Design review of a nanobody against Guyparkeria hydroxymyristoyl-ACP dehydratase

Target sequence: MIDSPQPLAEWTPSPDMPVFRGHFPGNPLLPGAMLIDWAMSAYGDHLANTKAGGSGGADGVTAAPMAVRQARFPAPARPGIPLHLETQPARRGRTRLKVVATPAHGERHVVLDLLLEGQHTDPEATQ

Starting nanobody (VHH) sequence: QVQLVESGGGLVQAGGSLRLSCAASGSISSFDVMGWYRQAPGKQREVVATSKRSGLTLYADSVKGRFTISRDNDKNTVDLQMNNLKPEDTADYYCRAGRFGSGGSFSLYWGQGTQVTVSS

Predicted structure:
Amino acid sequence: MIDSPQPLAEWTPSPDMPVFRGHFPGNPLLPGAMLIDWAMSAYGDHLANTKAGGSGGADGVTAAPMAVRQARFPAPARPGIPLHLETQPARRGRTRLKVVATPAHGERHVVLDLLLEGQHTDPEATQ
Amino acid sequence: QVQLVESGGGLVQAGGSLRLSCAASGSISSFDVMGWYRQAPGKQREVVATSKRSGLTLYADSVKGRFTISRDNDKNTVDLQMNNLKPEDTADYYCRAGRFGSGGSFSLYWGQGTQVTVSS
Repeated sequence: MIDSPQPLAEWTPSPDMPVFRGHFPGNPLLPGAMLIDWAMSAYGDHLANTKAGGSGGADGVTAAPMAVRQARFPAPARPGIPLHLETQPARRGRTRLKVVATPAHGERHVVLDLLLEGQHTDPEATQ
Repeated sequence: QVQLVESGGGLVQAGGSLRLSCAASGSISSFDVMGWYRQAPGKQREVVATSKRSGLTLYADSVKGRFTISRDNDKNTVDLQMNNLKPEDTADYYCRAGRFGSGGSFSLYWGQGTQVTVSS
């Protein structure tokens, strides 16, 4: 039972993007990879902004590497429908990102549910 | 137009390392997303690693701890250091870059691919 959290970011995918001509003719859908691209870019921007007062300068904040633990696409995302990025803490220090479509007609619904695990480590080090 | 050129692929023994590089050329010098995808024979293309302008990185679970993505915003390049390679890492590796624009647009570019073969 999760209250509607404040969105971290909003995006309304342009209906004019060339991807919709091929994906799919007569049934334009936003590719799942593009949903992930946006969600992660917006989440990264959010993290950088919330730490902007810290080290500053040379991007002294090193974003922890993250791995996709789970990615689900419960409903299709369509051009022209506003998307909101929401985040929640998850068990074991993981992060859950949800992208929620907010159509003018119909109920808001999840189009991406992404569970991320990003604790530490470069690729050669495991604590 | 924007062109992505990959390099660094080749044949390597299991347990070995390779470094892939991708350089972007053209009129756009800045991307929101740069990363690497791969496609093994008979399989769908899948994400390997991405790096966002903010510095946030994302890895497929299968490569976490073995692969490192890095980007150089000055040169518009993205590299993938691949360590402890396994035969299942054999695939064509594609550079991918994207930029969000006004009006909800997203411009997406792919490289031609570079082959990585890991033999046992």

The site centers on a helical stretch of the target, from A33 to D45, that mixes hydrophobic residues (M34, W38, M40, Y43) with acidic ones (D37, D45). On one side lies the strand from M66 to R69, and on the other W11 and the loop that follows it. In the starting design, the binder's CDR2 covers M40 to G44 and forms backbone hydrogen bonds with the strand, CDR1 rests against D37, and CDR3 reaches M34, D37, W38, W11 and S14. Nanobody residues are numbered sequentially along the chain, without an antibody numbering scheme.

All structures and binding effects here are computed, not measured. Each mutant is built on the running best, initially the starting design, and compared with it.

The first mutant is V33L, in CDR1, where the binder's valine lies against target D37. Introduced into the running best, V33L produces a predicted gain in binding, and it is carried forward. The leucine keeps D37 and also reaches S41, probably because its extra carbon spans a gap to the helix. Nearby, binder D32 and K52 gain hydrogen bonds to S41 and T50 meets M40, while K52 leaves M40, S54 eases off G44 and L58 leaves A67.

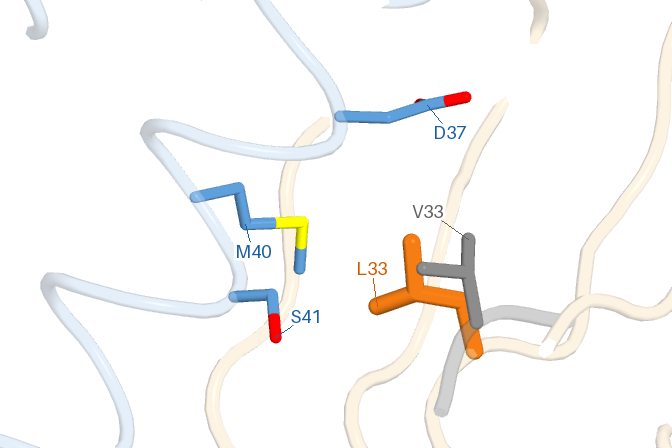
V33L is shown with target D37, M40 and S41, with the old side chain in gray, the new one in orange and the target's residues in blue. In every panel, a dashed line is a polar contact in that particular model; the text follows the consensus of the predictions, so the two can differ.

S54Y/G104R alters two loops. In CDR2, S54 only grazes target G44 and A48, while in CDR3 the backbone of G104 hydrogen bonds to target W11 and S14. After S54Y/G104R, the predicted affinity is much lower, and the mutant is set aside. It has no reliable modelled pose, so its contacts are unknown. An arginine may disturb the close backbone approach that glycine allows, or the tyrosine may be too large for its place.

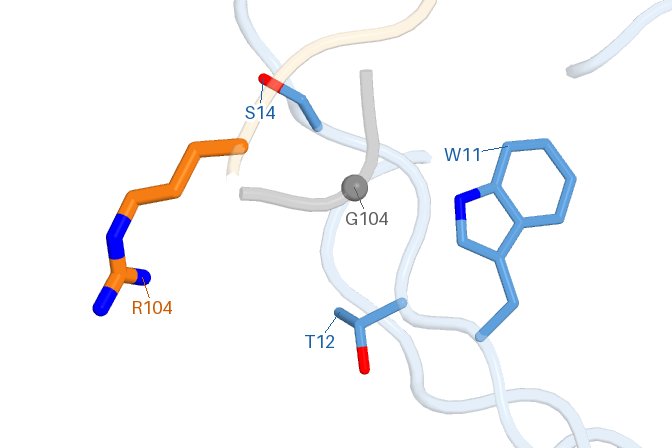
G104R is laid onto the earlier design's pose, with target W11, T12 and S14.

In T57P/S105G, the CDR2 residue T57 pairs its backbone with that of target M66, and the CDR3 residue S105 lightly brushes W11, S14 and M17. This mutant is likely a far poorer binder than the running best, and the model cannot place it with confidence. Proline lacks an amide hydrogen and fits badly into paired strands, which makes it the natural suspect, although the glycine could also loosen CDR3.

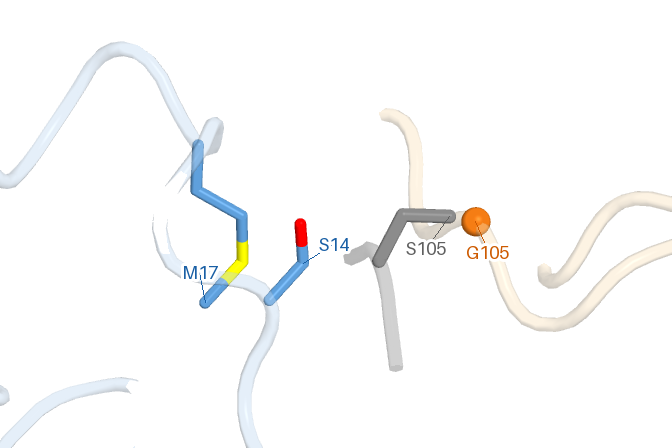
S105G is laid onto the earlier design's pose, with target S14 and M17.

Next is D32G/F100L. In CDR1, D32 hydrogen bonds to target S41 but sits near the like charge of D45, and in CDR3, F100 lies against W11, W38 and S41. Compared with the running best, the pair is predicted to reduce affinity sharply, leaving no dependable pose. Leucine may be a poor replacement for a flat ring beside the tryptophans, and glycine gives up a side-chain hydrogen bond. Any relief of charge repulsion apparently does not make up for the cost.

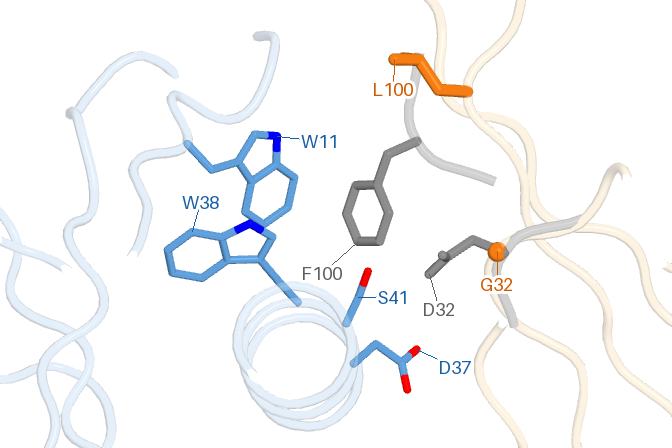
D32G/F100L is laid onto the earlier design's pose, with target W11, D37, W38 and S41.

L56D/S105T changes a CDR2 leucine that rests on target M40 and M66, along with the lightly engaged S105. Introduced into the running best, it produces a large predicted loss in binding. No trustworthy complex emerges. Pressing a carboxylate against methionines would strip its water without offering a partner, a plausible cause, though the threonine's effect cannot be separated.

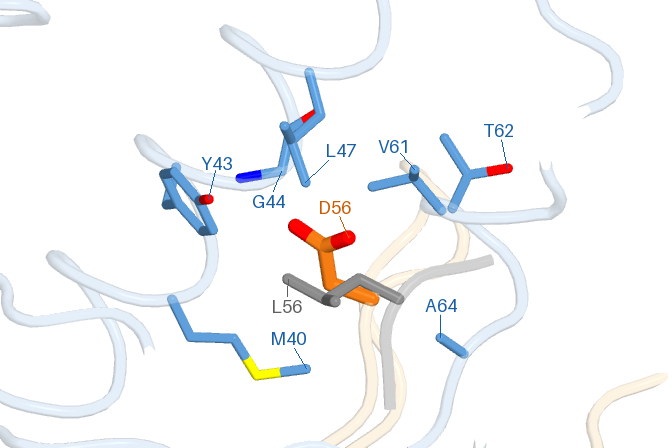
L56D is laid onto the earlier design's pose, with target residues including M40, Y43, G44 and L47.

G103R/S105L enlarges two CDR3 residues at the fringe of the site: G103 skims target T12 and S14, and S105 skims W11, S14 and M17. After these substitutions, the computed affinity is far lower and the pose is uncertain. The light original contacts do not explain this. Both residues flank G104, so they may help shape the turn that presents its backbone.

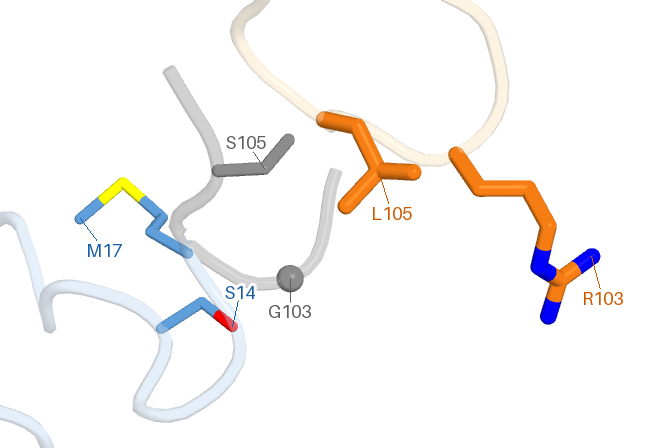
G103R/S105L is laid onto the earlier design's pose, with target S14 and M17.

In T50M/R96Q, the CDR2 threonine contacts target M40, and the CDR3 arginine forms a salt bridge with D37. The mutant is likely a much weaker binder than the running best, with no convincing docked arrangement. Glutamine cannot balance the charge of D37, which the binder largely surrounds, and a methionine might crowd M40. Either could account for the result.

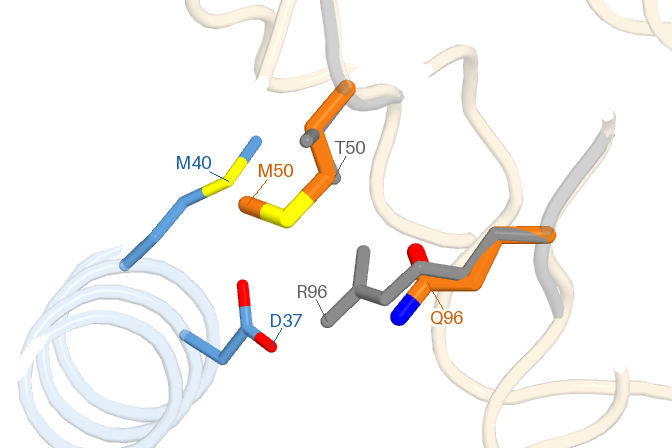
T50M/R96Q is laid onto the earlier design's pose, with target D37 and M40.

S51Y/G103S replaces two small residues with marginal contacts, S51 in CDR2 near target M40 and G103 near T12 and S14. Compared with the running best, it is predicted to reduce affinity greatly, and its placement is unresolved. The contacts offer little explanation. The tyrosine may distort CDR2, or the CDR3 turn may need glycine's backbone freedom.

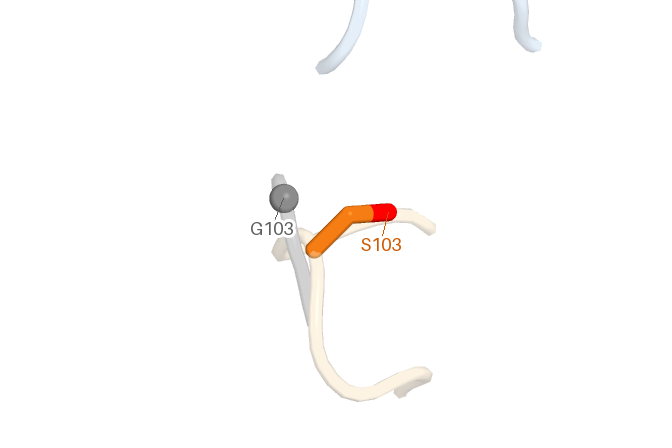
G103S is laid onto the earlier design's pose, with no target residue close enough to be drawn.

L33Y/F100S changes the binder's leucine over target D37 and S41, and its phenylalanine against W11, W38 and S41. Introduced into the running best, the pair produces a steep predicted loss in binding, without a credible pose. Serine would leave the tryptophans uncovered, and tyrosine may overfill a space that suits leucine. Neither substitution is isolated here.

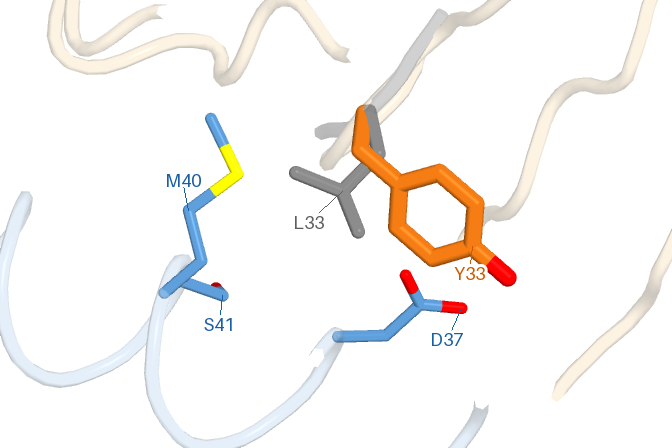
L33Y is laid onto the earlier design's pose, with target D37, M40 and S41.

K52S/S54T lies wholly in CDR2. K52 hydrogen bonds to target S41, lies along S41, G44 and D45, and forms a salt bridge with D45, whereas S54 just reaches G44 and A48. After K52S/S54T, the predicted affinity is higher, and this becomes the running best. S52 makes only faint contact with M40, but T54 settles against G44 and A48 and hydrogen bonds to the G44 backbone. Binder L33 gains M40, while D32 loses its hydrogen bond to S41 and F100 its contact there. Removing the long lysine may let the loop sit more snugly, with threonine filling the hollow over G44. The credit belongs to the pair, but the lysine's salt bridge is evidently dispensable in this combination.

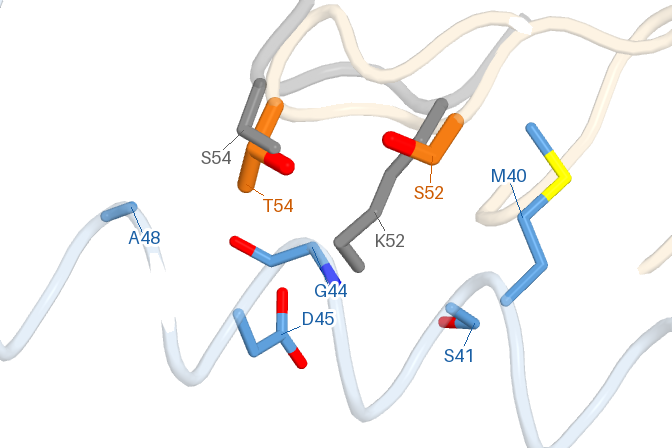
K52S/S54T is shown with target M40, S41, G44, D45 and A48.

G55E adds an acidic side chain at a CDR2 glycine that has no consistent contact with the target. It is likely a far poorer binder than the running best, and no pose is well supported. Lost contacts cannot explain that. In the earlier pose, the glutamate would lie near target D59, so charge repulsion is one possibility.

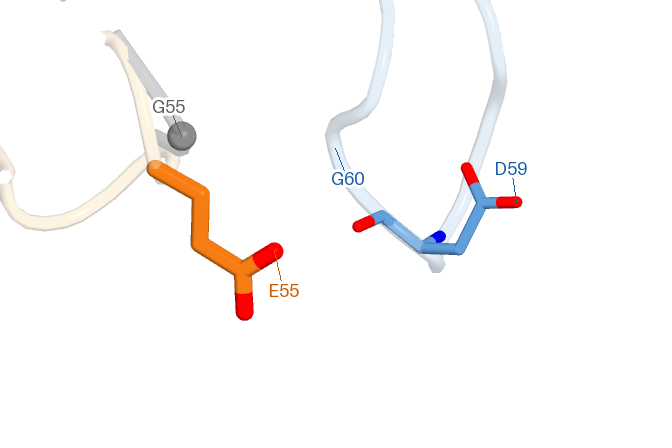
G55E is laid onto the earlier design's pose, with target D59 and G60.

F100Y adds a hydroxyl to the CDR3 ring that sits against target W11 and W38. Compared with the running best, it is predicted to reduce affinity, and phenylalanine stays. The tyrosine keeps both tryptophans and hydrogen bonds to the W38 backbone, but binder L33 loses M40 and F106 loses D37. Accommodating the hydroxyl may shift the binder enough to cost more packing than the new bond repays.

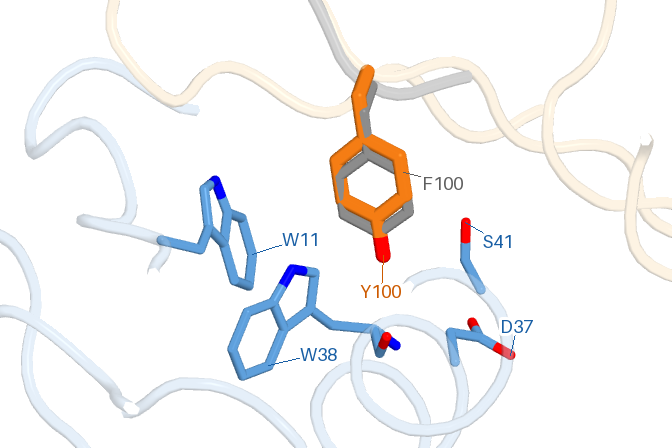
F100Y is shown with target W11, D37, W38 and S41.

L56I/L58Y changes two CDR2 leucines. L56 now covers target M40, Y43 and G44, and L58 covers M40, M66, V68 and L116. Introduced into the running best, the pair produces a predicted gain in binding and is kept. I56 contacts M40, Y43 and M66, while Y58 holds M40 and V68 and reaches I36 in place of M66 and L116. Binder S52 closes on M40 and R53 forms a salt bridge with D45, although D32 also nears that acid. L33 loses M40, and T54 loses A48 and its hydrogen bond to G44. Together, the branched side chain and the ring probably fit the hydrophobic surface between helix and strand better.

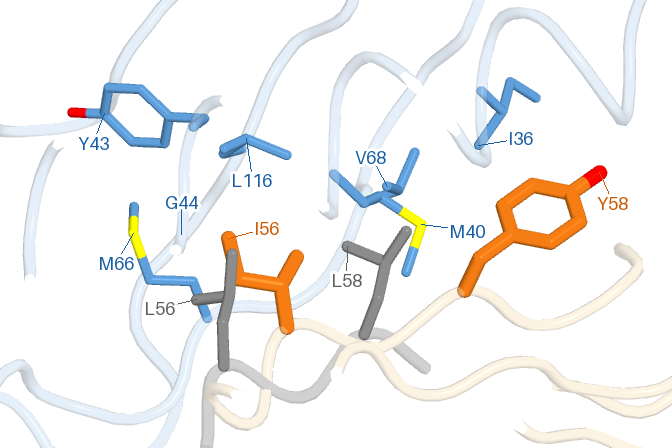
L56I/L58Y is shown with target I36, M40, Y43, G44, M66, V68 and L116.

G55M returns to the CDR2 glycine, which in this background grazes target P65 and M66. After G55M, the predicted affinity is about the same, so the running best is unchanged. The methionine makes the same glancing contacts, and binder T57 gains a hydrogen bond to the M66 backbone. The position can evidently take a side chain, suggesting that charge was the trouble with glutamate, although the two backgrounds differ.

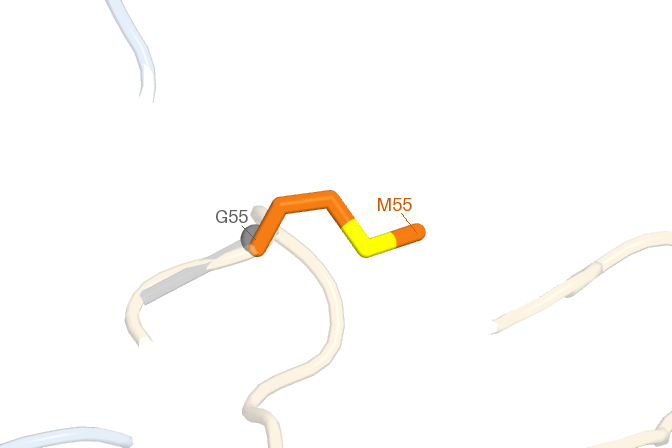
G55M is shown, with no target residue close enough to be drawn.

I56K/F106N replaces the CDR2 isoleucine on target M40, Y43 and M66, and the CDR3 phenylalanine on M34 and D37. It is likely a much poorer binder than the running best, and the model finds no secure pose. Both substitutions put polar groups on largely hydrophobic contacts, so either may be responsible.

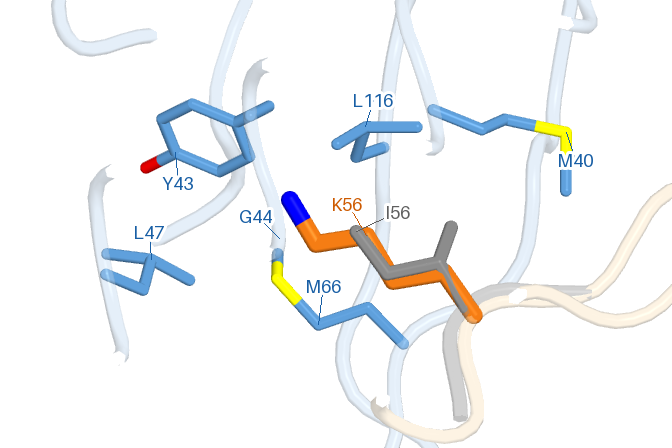
I56K is laid onto the earlier design's pose, with target residues including M40, Y43 and M66.

The best design overall carries V33L/K52S/S54T/L56I/L58Y. It is predicted to bind far better than the starting nanobody, and its interface is modelled with confidence.

Final sequence: QVQLVESGGGLVQAGGSLRLSCAASGSISSFDLMGWYRQAPGKQREVVATSSRTGITYYADSVKGRFTISRDNDKNTVDLQMNNLKPEDTADYYCRAGRFGSGGSFSLYWGQGTQVTVSS

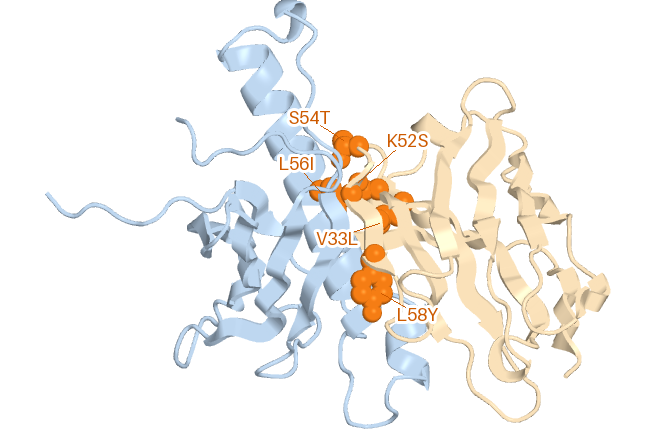
The whole final complex is shown with the target in pale blue, the binder in pale orange and the side chains that differ from the start as orange spheres.

The predictions favor a binder that closely covers the hydrophobic surface around target M40. Isoleucine at binder position 56 and tyrosine at 58 together span I36, M40, Y43, M66 and V68, supported by small side chains at 50, 52 and 54. Leucine at 33 suits the space over D37 and S41. In CDR3, phenylalanine is favored at 100 against W11 and W38, and F106 covers M34. The modelled polar anchors are R96 with target D37, R53 with D45, K64 with the R69 backbone, and the backbones of T57 with M66 and V68 and of G104 with W11 and S14.

The predictions argue directly against glutamate at 55 and tyrosine at 100. More tentatively, because these come from paired substitutions, they disfavor either charge at 56, proline at 57, bulky rings at 33, 51 or 54, and removing R96, F100 or F106. Every mutant that alters G103, G104 or S105 is predicted to bind far worse, so that turn is best left intact. Overall, the predictions favor modest changes that improve the fit, and an added hydrogen bond or salt bridge is not worth a loss of packing.